The target is a carrier domain-containing protein from Enterobacterales.

Target sequence: MIDYNEVYSKVRDMLCEAKDMELASISEDMPLSQLKLDSLDYVELMLLANKEFGVTIETDVFADKPELKLRELCEFISQQSL

Starting antibody Fv, numbered sequentially along each chain: VH: QVQLQESGPGLVKPSETLSLTCTVSGFTYKHALNHWVRQAPGKGLEWLGVINTKGLSGYNTPFTSRLTISVDTSKNQFSLKLSSVTAADTAVYYCARLEPGDETHWGQGTLVTVSS VL: EIVLTQSPDFQSVTPKEKVTITCRASQSVSTLLHWYQQKPDQSPKLLIKHASTLESGIPSRFSGSGSGTDFTLTINSLEAEDAATYYCQQTMRLTSTFGQGTKLEIK

In silico complex, binder last:
């Protein structure tokens, strides 16, 4: 099982690098819709989850969910790693 | 302007490994997804796999045992190796690159024939 | 695996006419469905991204619509240069897939 804080840290770092954002500008309570994710970002998230945590996620986990928060995505990944 | 060029042998013997390299130039972003797609003569497009700039890869399910995609960022290249080839692997192989903002670029393709 | 089924497999069309090509997904792909044009001996060319967004440089006679499982590519006034094979592609899953293709020919 991967600790939630480990998942959040890696996801946050990936998103900041991909979107050229400062770490302080992103939070667990931020809706994913605020990040303006594109196809590249979705695939990056799927690759990260698979490689780092052994979790296979599909785009439907986070696509078309404008109110889904980064915390909720990271909780889903953490729970699937069991 | 982003340009992709496939390179590698055009003829590979059955049971051997097909090896191709895609060289990328003219890009403005280091964050990209690099793909391989193939097309058998007279057939449709078949997605093979993807690799990011950190070397994390994903493969189309039928190819997971035979396909390796790798990246060499120092040379701006990514590569495909497909082991144990048969005549069914004869195809035009395309490399493609997806950049931020959903900008998509394709190479010209290279025909690889698997024949004795 | 998400299977994309295009209809028709081929169509012979007269210039200036409206052409409609459909793509049906075996399960929802939301709007993560893209359309490509491929002419003989050429690489695929992106026409429509995210179901309905026209790629820069693509003529406005091309349009796309749909979400979920049913998608349509429309060419509102066919020109001779539009003779090509058209593919839909989904990127909902890490393993992307293409439809089988629709070949358009000019009468």
């Amino acid at each position: 099982m991967i600790d939630y804080n480990e998942v959040y840290s890696k996801v946050r770092d990936m998103l900041c690098e991909a979107k050229d954002m400062e770490l302080a500008s992103i939070s667990e309570d931020m809706p994913l819709s605020q990040l303006k994710l594109d196809s590249l970002d979705y695939v990056e998230l799927m690759l990260l989850a698979n490689k780092e945590f052994g979790v296979t996620i599909e785009t439907d986990v986070f696509a078309d969910k404008p109110e889904l928060k980064l915390r909720e995505l990271c909780e889903f990944i953490s729970q699937q790693s069991l | 302007q982003v340009q992709l060029q496939e390179s590698g042998p055009g003829l590979v013997k059955p049971s051997e490994t097909l090896s191709l390299t895609c060289t990328v130039s003219g890009f403005t972003y280091k964050h990209a997804l690099n793909h391989w797609v193939r097309q058998a003569p007279g057939k449709g497009l078949e997605w093979l796999g993807v690799i990011n700039t950190k070397g994390l890869s994903g493969y189309n399910t039928p190819f997971t045992s035979r396909l390796t995609i790798s990246v060499d960022t120092s040379k701006n290249q990514f590569s495909l190796k497909l082991s144990s080839v048969t005549a069914a692997d004869t195809a035009v192989y395309y490399c493609a690159r997806l950049e931020p903002g959903d900008e998509t670029h394709w190479g010209q393709g290279t025909l690889v024939t698997v024949s004795s | 695996e998400i299977v994309l089924t295009q209809s028709p497999d081929f169509q012979s069309v007269t210039p200036k006419e409206k052409v409609t090509i459909t793509c049906r997904a075996s399960q929802s792909v939301s709007t993560l469905l893209h359309w490509y044009q491929q002419k003989p001996d050429q690489s695929p060319k992106l026409l429509i991204k995210h179901a309905s967004t026209l790629e820069s440089g693509i003529p406005s006679r091309f349009s796309g619509s749909g979400s979920g499982t049913d998608f349509t590519l429309t060419i509102n006034s066919l020109e001779a240069e539009d003779a090509a094979t058209y593919y839909c592609q989904q990127t909902m899953r890490l393993t992307s897939t293409f439809g089988q293709g629709t070949k358009l020919e000019i009468k």

All structures and binding changes here are computed, and none is confirmed by measurement.

## VH Leu33 to Trp, VL Ser30 to Asn

The binder bearing these edits is predicted to fall far short of the starting design, our first template. VH Leu33 rests against target Leu40 and Val43, and VL Ser30 hydrogen-bonds to target Asp64. The variant cannot be placed reliably on the target. Tryptophan may be too bulky here, though either edit could be responsible.

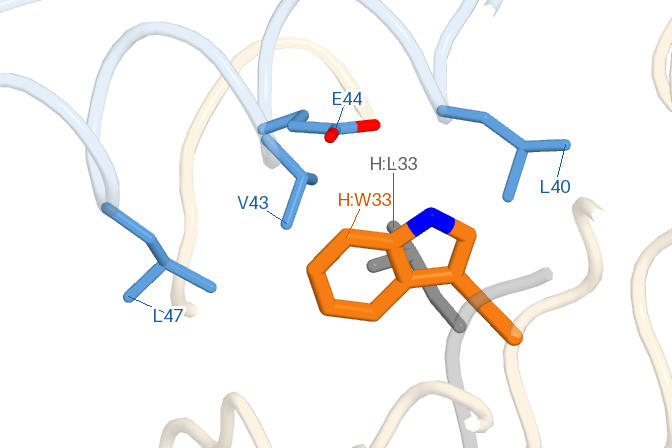
VH Leu33 to Trp, with the old side chain gray, the new one orange, and target Leu40, Val43, Glu44 and Leu47 blue. Each close-up shows one of several predicted models, with close polar atoms joined by dashes; a bond that most other predictions lack is treated as absent in the text.

## VH Leu56 to Asp, VH Asp102 to Ile

Engineered into the template, these edits preserve predicted binding. VH Asp56 forms a salt bridge with target Lys51, but gives up target Leu47 and sits near negatively charged Glu52. VH Ile102 removes a charge conflict with target Asp38 but loses hydrogen bonds to Ser39. Gains and losses plausibly cancel.

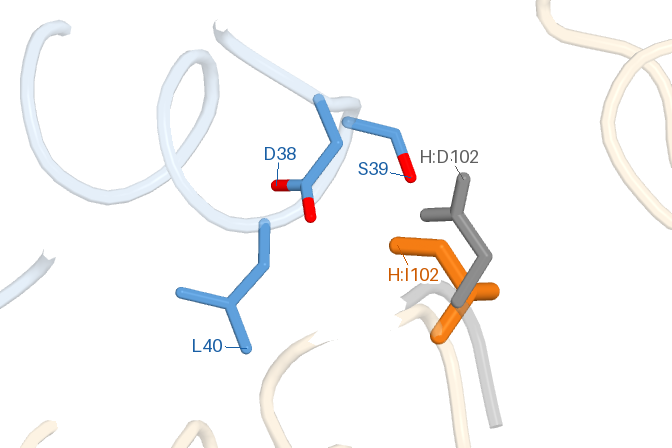
VH Asp102 to Ile beside target Asp38, Ser39 and Leu40.

## VL Arg93 to Tyr

This variant brings no predicted gain or loss. Tyrosine still lies against target Glu58 but cannot form arginine's salt bridge, suggesting that the charge pair adds little.

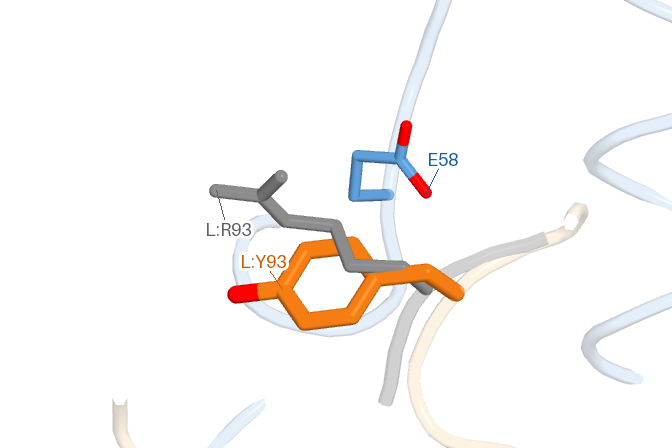
VL Arg93 to Tyr beside target Glu58.

## VL Arg93 to Lys

Benchmarked against the template, the lysine variant ranks about equally for predicted binding. This conservative edit keeps both the packing and the salt bridge with target Glu58.

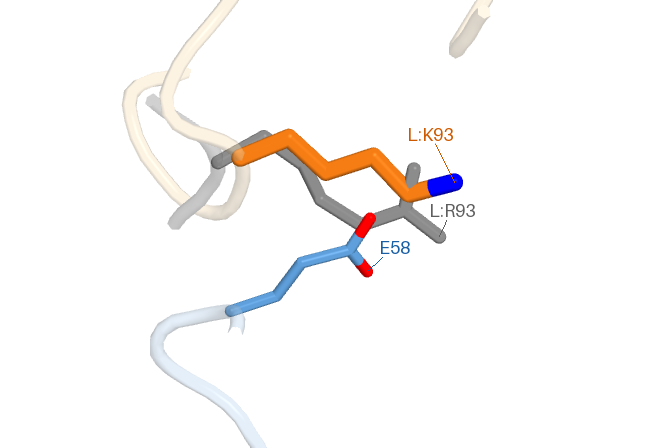
VL Arg93 to Lys beside target Glu58.

## VL Thr91 to Val, VL Arg93 to Gln

The binder bearing both edits is predicted to outperform the template, and replaces it. VL Gln93 stays against target Glu58, exchanging the salt bridge for a hydrogen bond. VL Thr91 only grazes target Thr59, whereas valine hydrogen-bonds to it through its own backbone.

Nearby, VL His50 gains a hydrogen bond to target Ser39 and VL Met92 meets target Glu58, while VL Ser30 loses its bond to target Asp64. The loop may seat better overall, but neither edit can be credited alone.

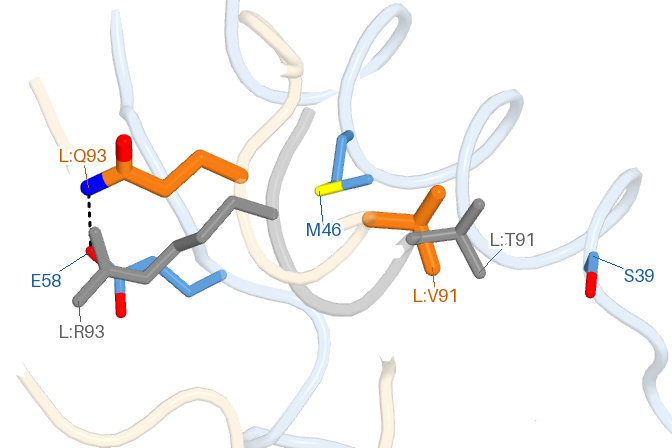
VL Thr91 to Val and Arg93 to Gln, with target Ser39, Met46 and Glu58.

## VH His31 to Tyr, VH Asn52 to Ser

Built into the template, these edits greatly loosen predicted binding. VH Tyr31 keeps histidine's contact with target Ala18 and also reaches Leu40 and Glu44. However, VH Asn52 hydrogen-bonds to target Glu44 and packs against it and Leu47, and the shorter serine scarcely reaches either. That loss is a likely cost, although the tyrosine may contribute.

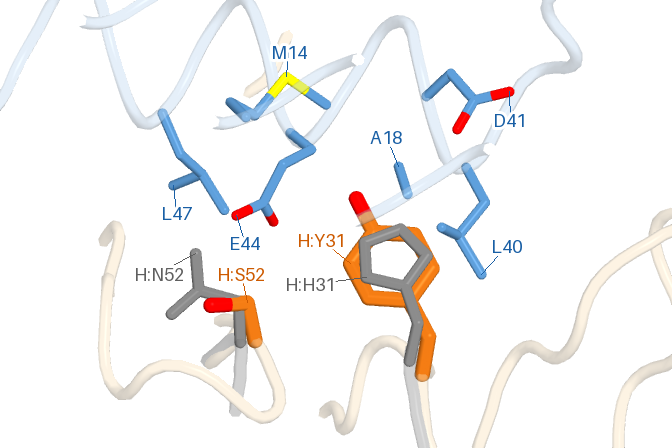
VH His31 to Tyr and Asn52 to Ser, with target Ala18, Leu40, Glu44 and Leu47.

## VL Ser52 to Thr

The threonine variant is neutral in the prediction. Neither side chain makes lasting contact with the target. The backbone hydrogen bond between VL Val91 and target Thr59 disappears without evident cost.

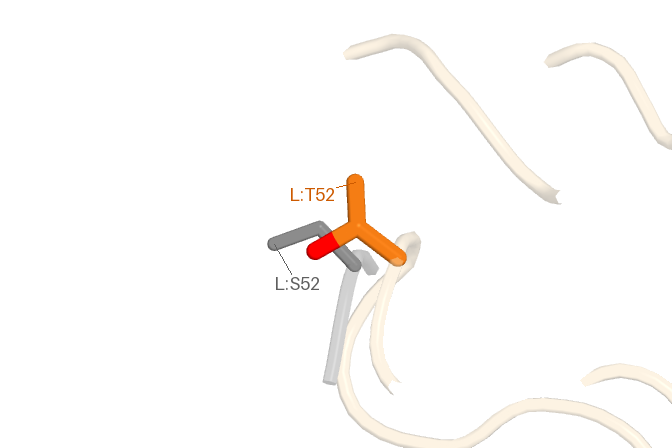
VL Ser52 to Thr, with no target residue near enough to draw.

## VH Gly58 to Phe, VL Leu32 to Thr

Compared with the template, this variant ranks higher for predicted binding, and both edits carry forward. VH Gly58 hardly reaches target Leu47, whereas phenylalanine supplies a ring that lies against target Asn50. VL Leu94 now meets that asparagine too.

VL Thr32 largely gives up leucine's contact with target Thr59, and VL Val91 and Met92 lose backbone hydrogen bonds to that residue. The added packing may outweigh these losses, though the edits are not tested separately.

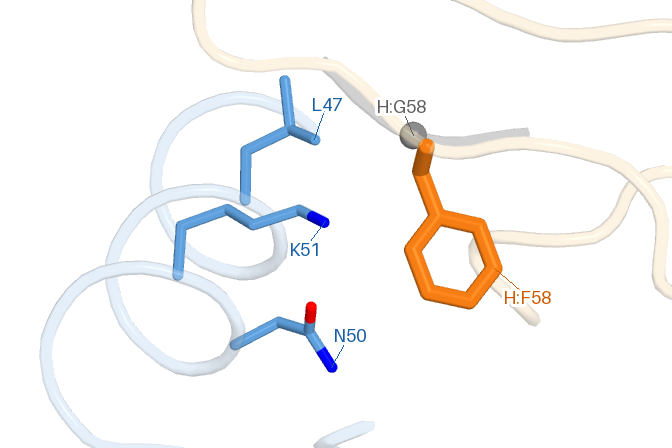
VH Gly58 to Phe beside target Leu47, Asn50 and Lys51.

## VH His31 to Arg, VH Leu98 to Met

The binder carrying this pair is predicted to perform like the template. VH Arg31 replaces a hydrogen bond to target Glu44 with salt bridges to Asp41 and Glu44. VH Met98 loses most of leucine's packing against target Ser39 and Leu40. The effects may offset each other, or both may be small.

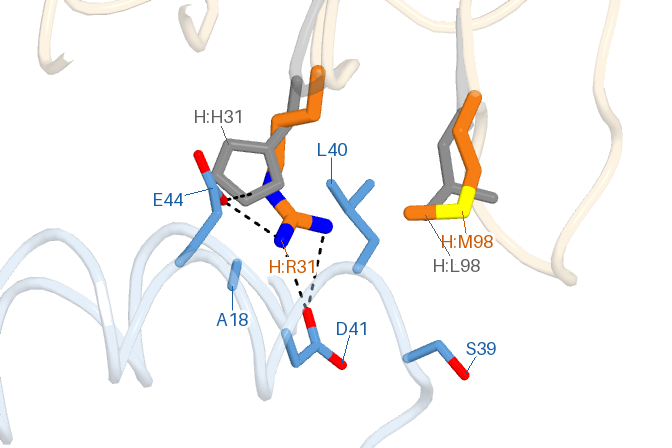
VH His31 to Arg and Leu98 to Met, with target Ser39, Leu40, Asp41 and Glu44.

## VH Pro100 to Ala, VL Ser30 to Asp

Introduced together, these edits leave predicted binding about the same. VH Pro100 sits against target Leu40, which alanine only brushes. VL position 30 stays peripheral, skimming target Asp60 instead of Asp64. VH Leu98 and VL Met92 also lose packing, so the contacts do not explain why binding is expected to hold.

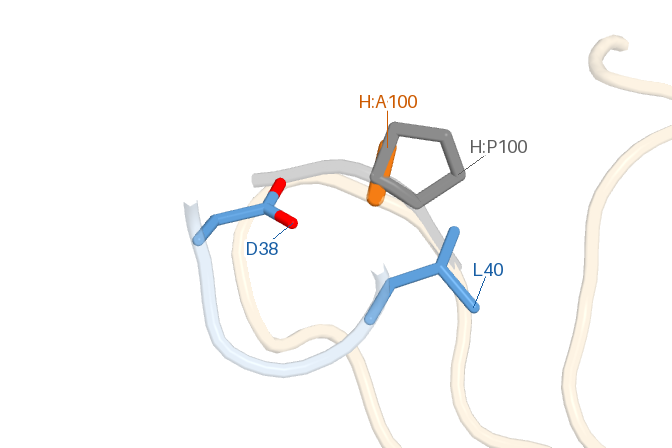
VH Pro100 to Ala beside target Asp38 and Leu40.

## VH Leu33 to Val

The valine variant is a keeper: it is predicted to bind better and becomes the template. Both side chains pack against target Leu40 and Val43, so the contacts alone do not explain the gain. Valine is shorter and has fewer conformations, and may fit this hydrophobic patch with less strain.

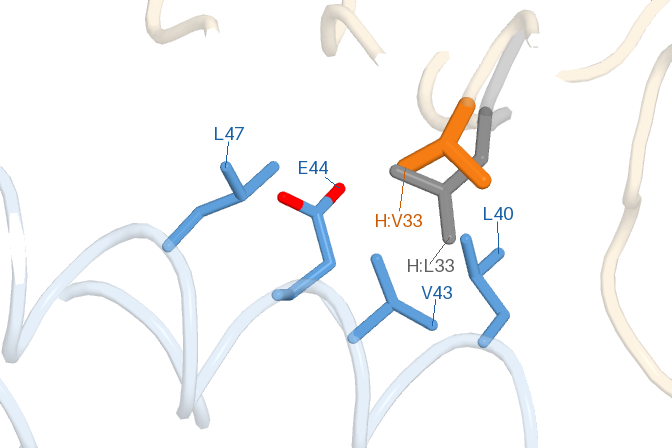
VH Leu33 to Val beside target Leu40, Val43, Glu44 and Leu47.

## VL Ser30 to Arg, VL His50 to Tyr

Set against the template, this variant ranks about level for predicted binding. VL Arg30 reaches farther than serine, touching target Asp60 and forming a salt bridge with Asp64. VL Tyr50 keeps histidine's hydrogen bond to target Ser39. Lost packing by VL Met92 and Leu94 may offset any benefit.

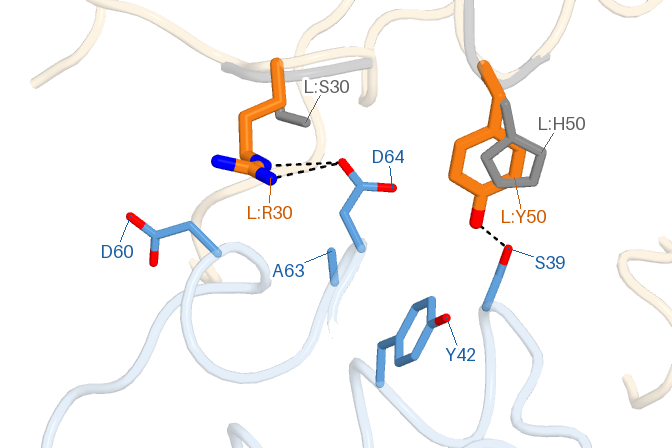
VL Ser30 to Arg and His50 to Tyr, with target Ser39, Asp60 and Asp64.

## VL Met92 to Asn

The binder bearing asparagine is predicted to match the template. Methionine's packing against target Glu58 and Asp60 gives way to hydrogen bonds along Glu58, Thr59 and Asp60, while the backbone pairing with Thr59 persists. Polar groups must shed water to form such bonds, which may explain the lack of gain.

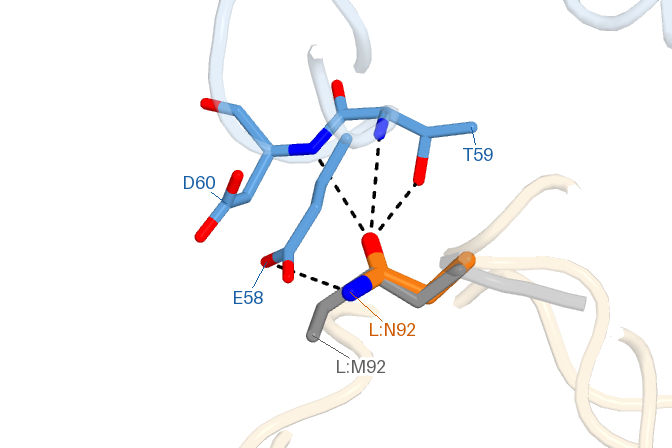
VL Met92 to Asn beside target Glu58, Thr59 and Asp60.

## VH His31 to Tyr, VH Ala32 to Arg

Engineered into the template, these edits loosen predicted binding. VH His31 touches target Ala18 and hydrogen-bonds to its backbone, while tyrosine finds no stable contact. VH Arg32, like alanine, only grazes target Leu40 and Glu44. Both variants containing VH Tyr31 fare worse, which casts suspicion on it, but each carries another edit.

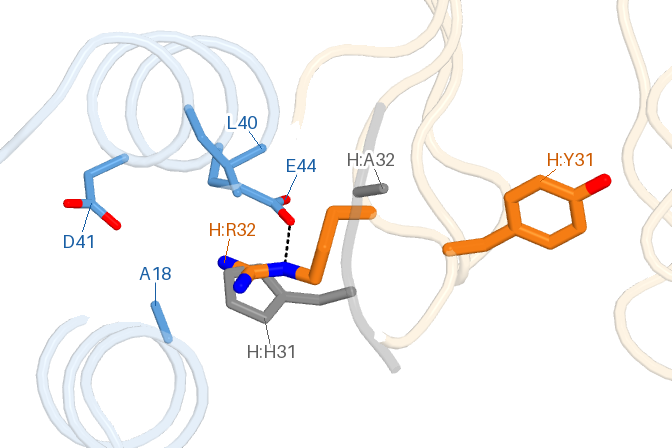
VH His31 to Tyr and Ala32 to Arg near target Ala18, Leu40, Asp41 and Glu44, with the old binder overlaid on the new pose.

## VH His31 to Arg, VL Met92 to Asn

This variant shows neither gain nor loss in predicted binding. VH Arg31 trades the hydrogen bond to target Ala18 for salt bridges with Asp41 and Glu44. VL Asn92 again replaces packing with hydrogen bonds along target Glu58 to Asp60. Since the asparagine is neutral alone, the arginine appears to add little.

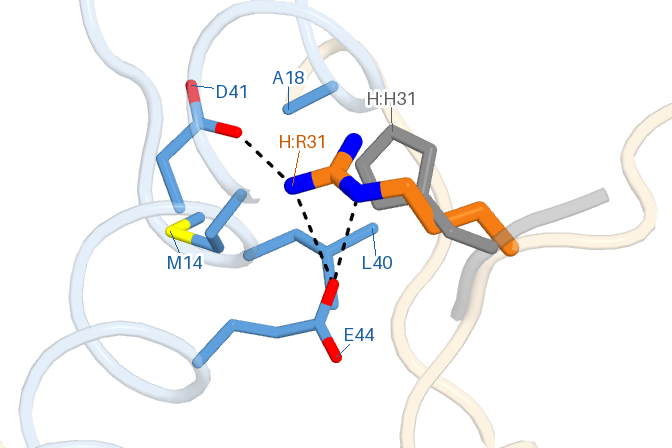
VH His31 to Arg beside target Ala18, Leu40, Asp41 and Glu44.

## VH Glu99 to Lys, VL Thr32 to Asn

Benchmarked against the template, this variant ranks lower for predicted binding. VH position 99 reverses charge but remains at the fringe of target Leu40. VL Asn32 turns a faint contact with target Thr59 into a hydrogen bond, while VL Leu94 loses its packing against target Asn50. These contacts do not clearly account for the decline.

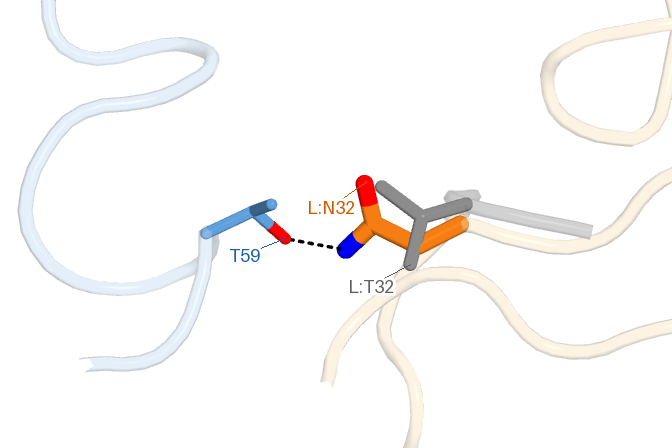
VL Thr32 to Asn beside target Thr59.

## What the predictions favor

The best design combines VH Leu33 to Val and Gly58 to Phe with VL Leu32 to Thr, Thr91 to Val and Arg93 to Gln. It is predicted to bind far better than the start, with a confidently modelled interface.

Final sequence: VH: QVQLQESGPGLVKPSETLSLTCTVSGFTYKHAVNHWVRQAPGKGLEWLGVINTKGLSFYNTPFTSRLTISVDTSKNQFSLKLSSVTAADTAVYYCARLEPGDETHWGQGTLVTVSS VL: EIVLTQSPDFQSVTPKEKVTITCRASQSVSTTLHWYQQKPDQSPKLLIKHASTLESGIPSRFSGSGSGTDFTLTINSLEAEDAATYYCQQVMQLTSTFGQGTKLEIK

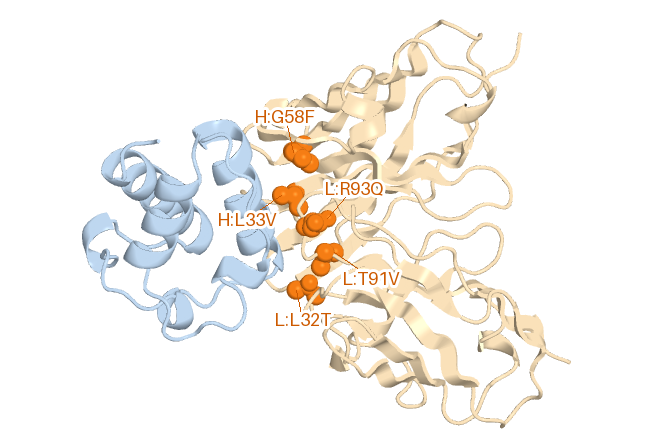
The final complex, with the target pale blue, the binder pale orange and side chains that differ from the start as orange spheres.

The predictions favor well-fitted nonpolar side chains along the target helix running from Leu40 to Asn50. Compact VH Val33 covers target Leu40 and Val43, with VH Leu98 and Pro100 alongside. VH Leu56, VH Phe58 and VL Leu94 cover the region around target Leu47 and Asn50.

Polar contacts surround this packing. VH Asn52 bonds to target Glu44, VH His31 to the backbone of target Ala18, and VH Lys54 pairs with target Glu17. VH Asp102 and VL His50 hold target Ser39. Neutral VL Gln93 suffices at target Glu58, and VL position 92 pairs its backbone with target Thr59 as either methionine or asparagine.

Although the site is acidic, variants with extra salt bridges bring no predicted gain. On the evidence of paired edits, the predictions argue against great bulk at VH 33, a shorter side chain at VH 52, tyrosine at VH 31, and positive charge at VH 32 or 99.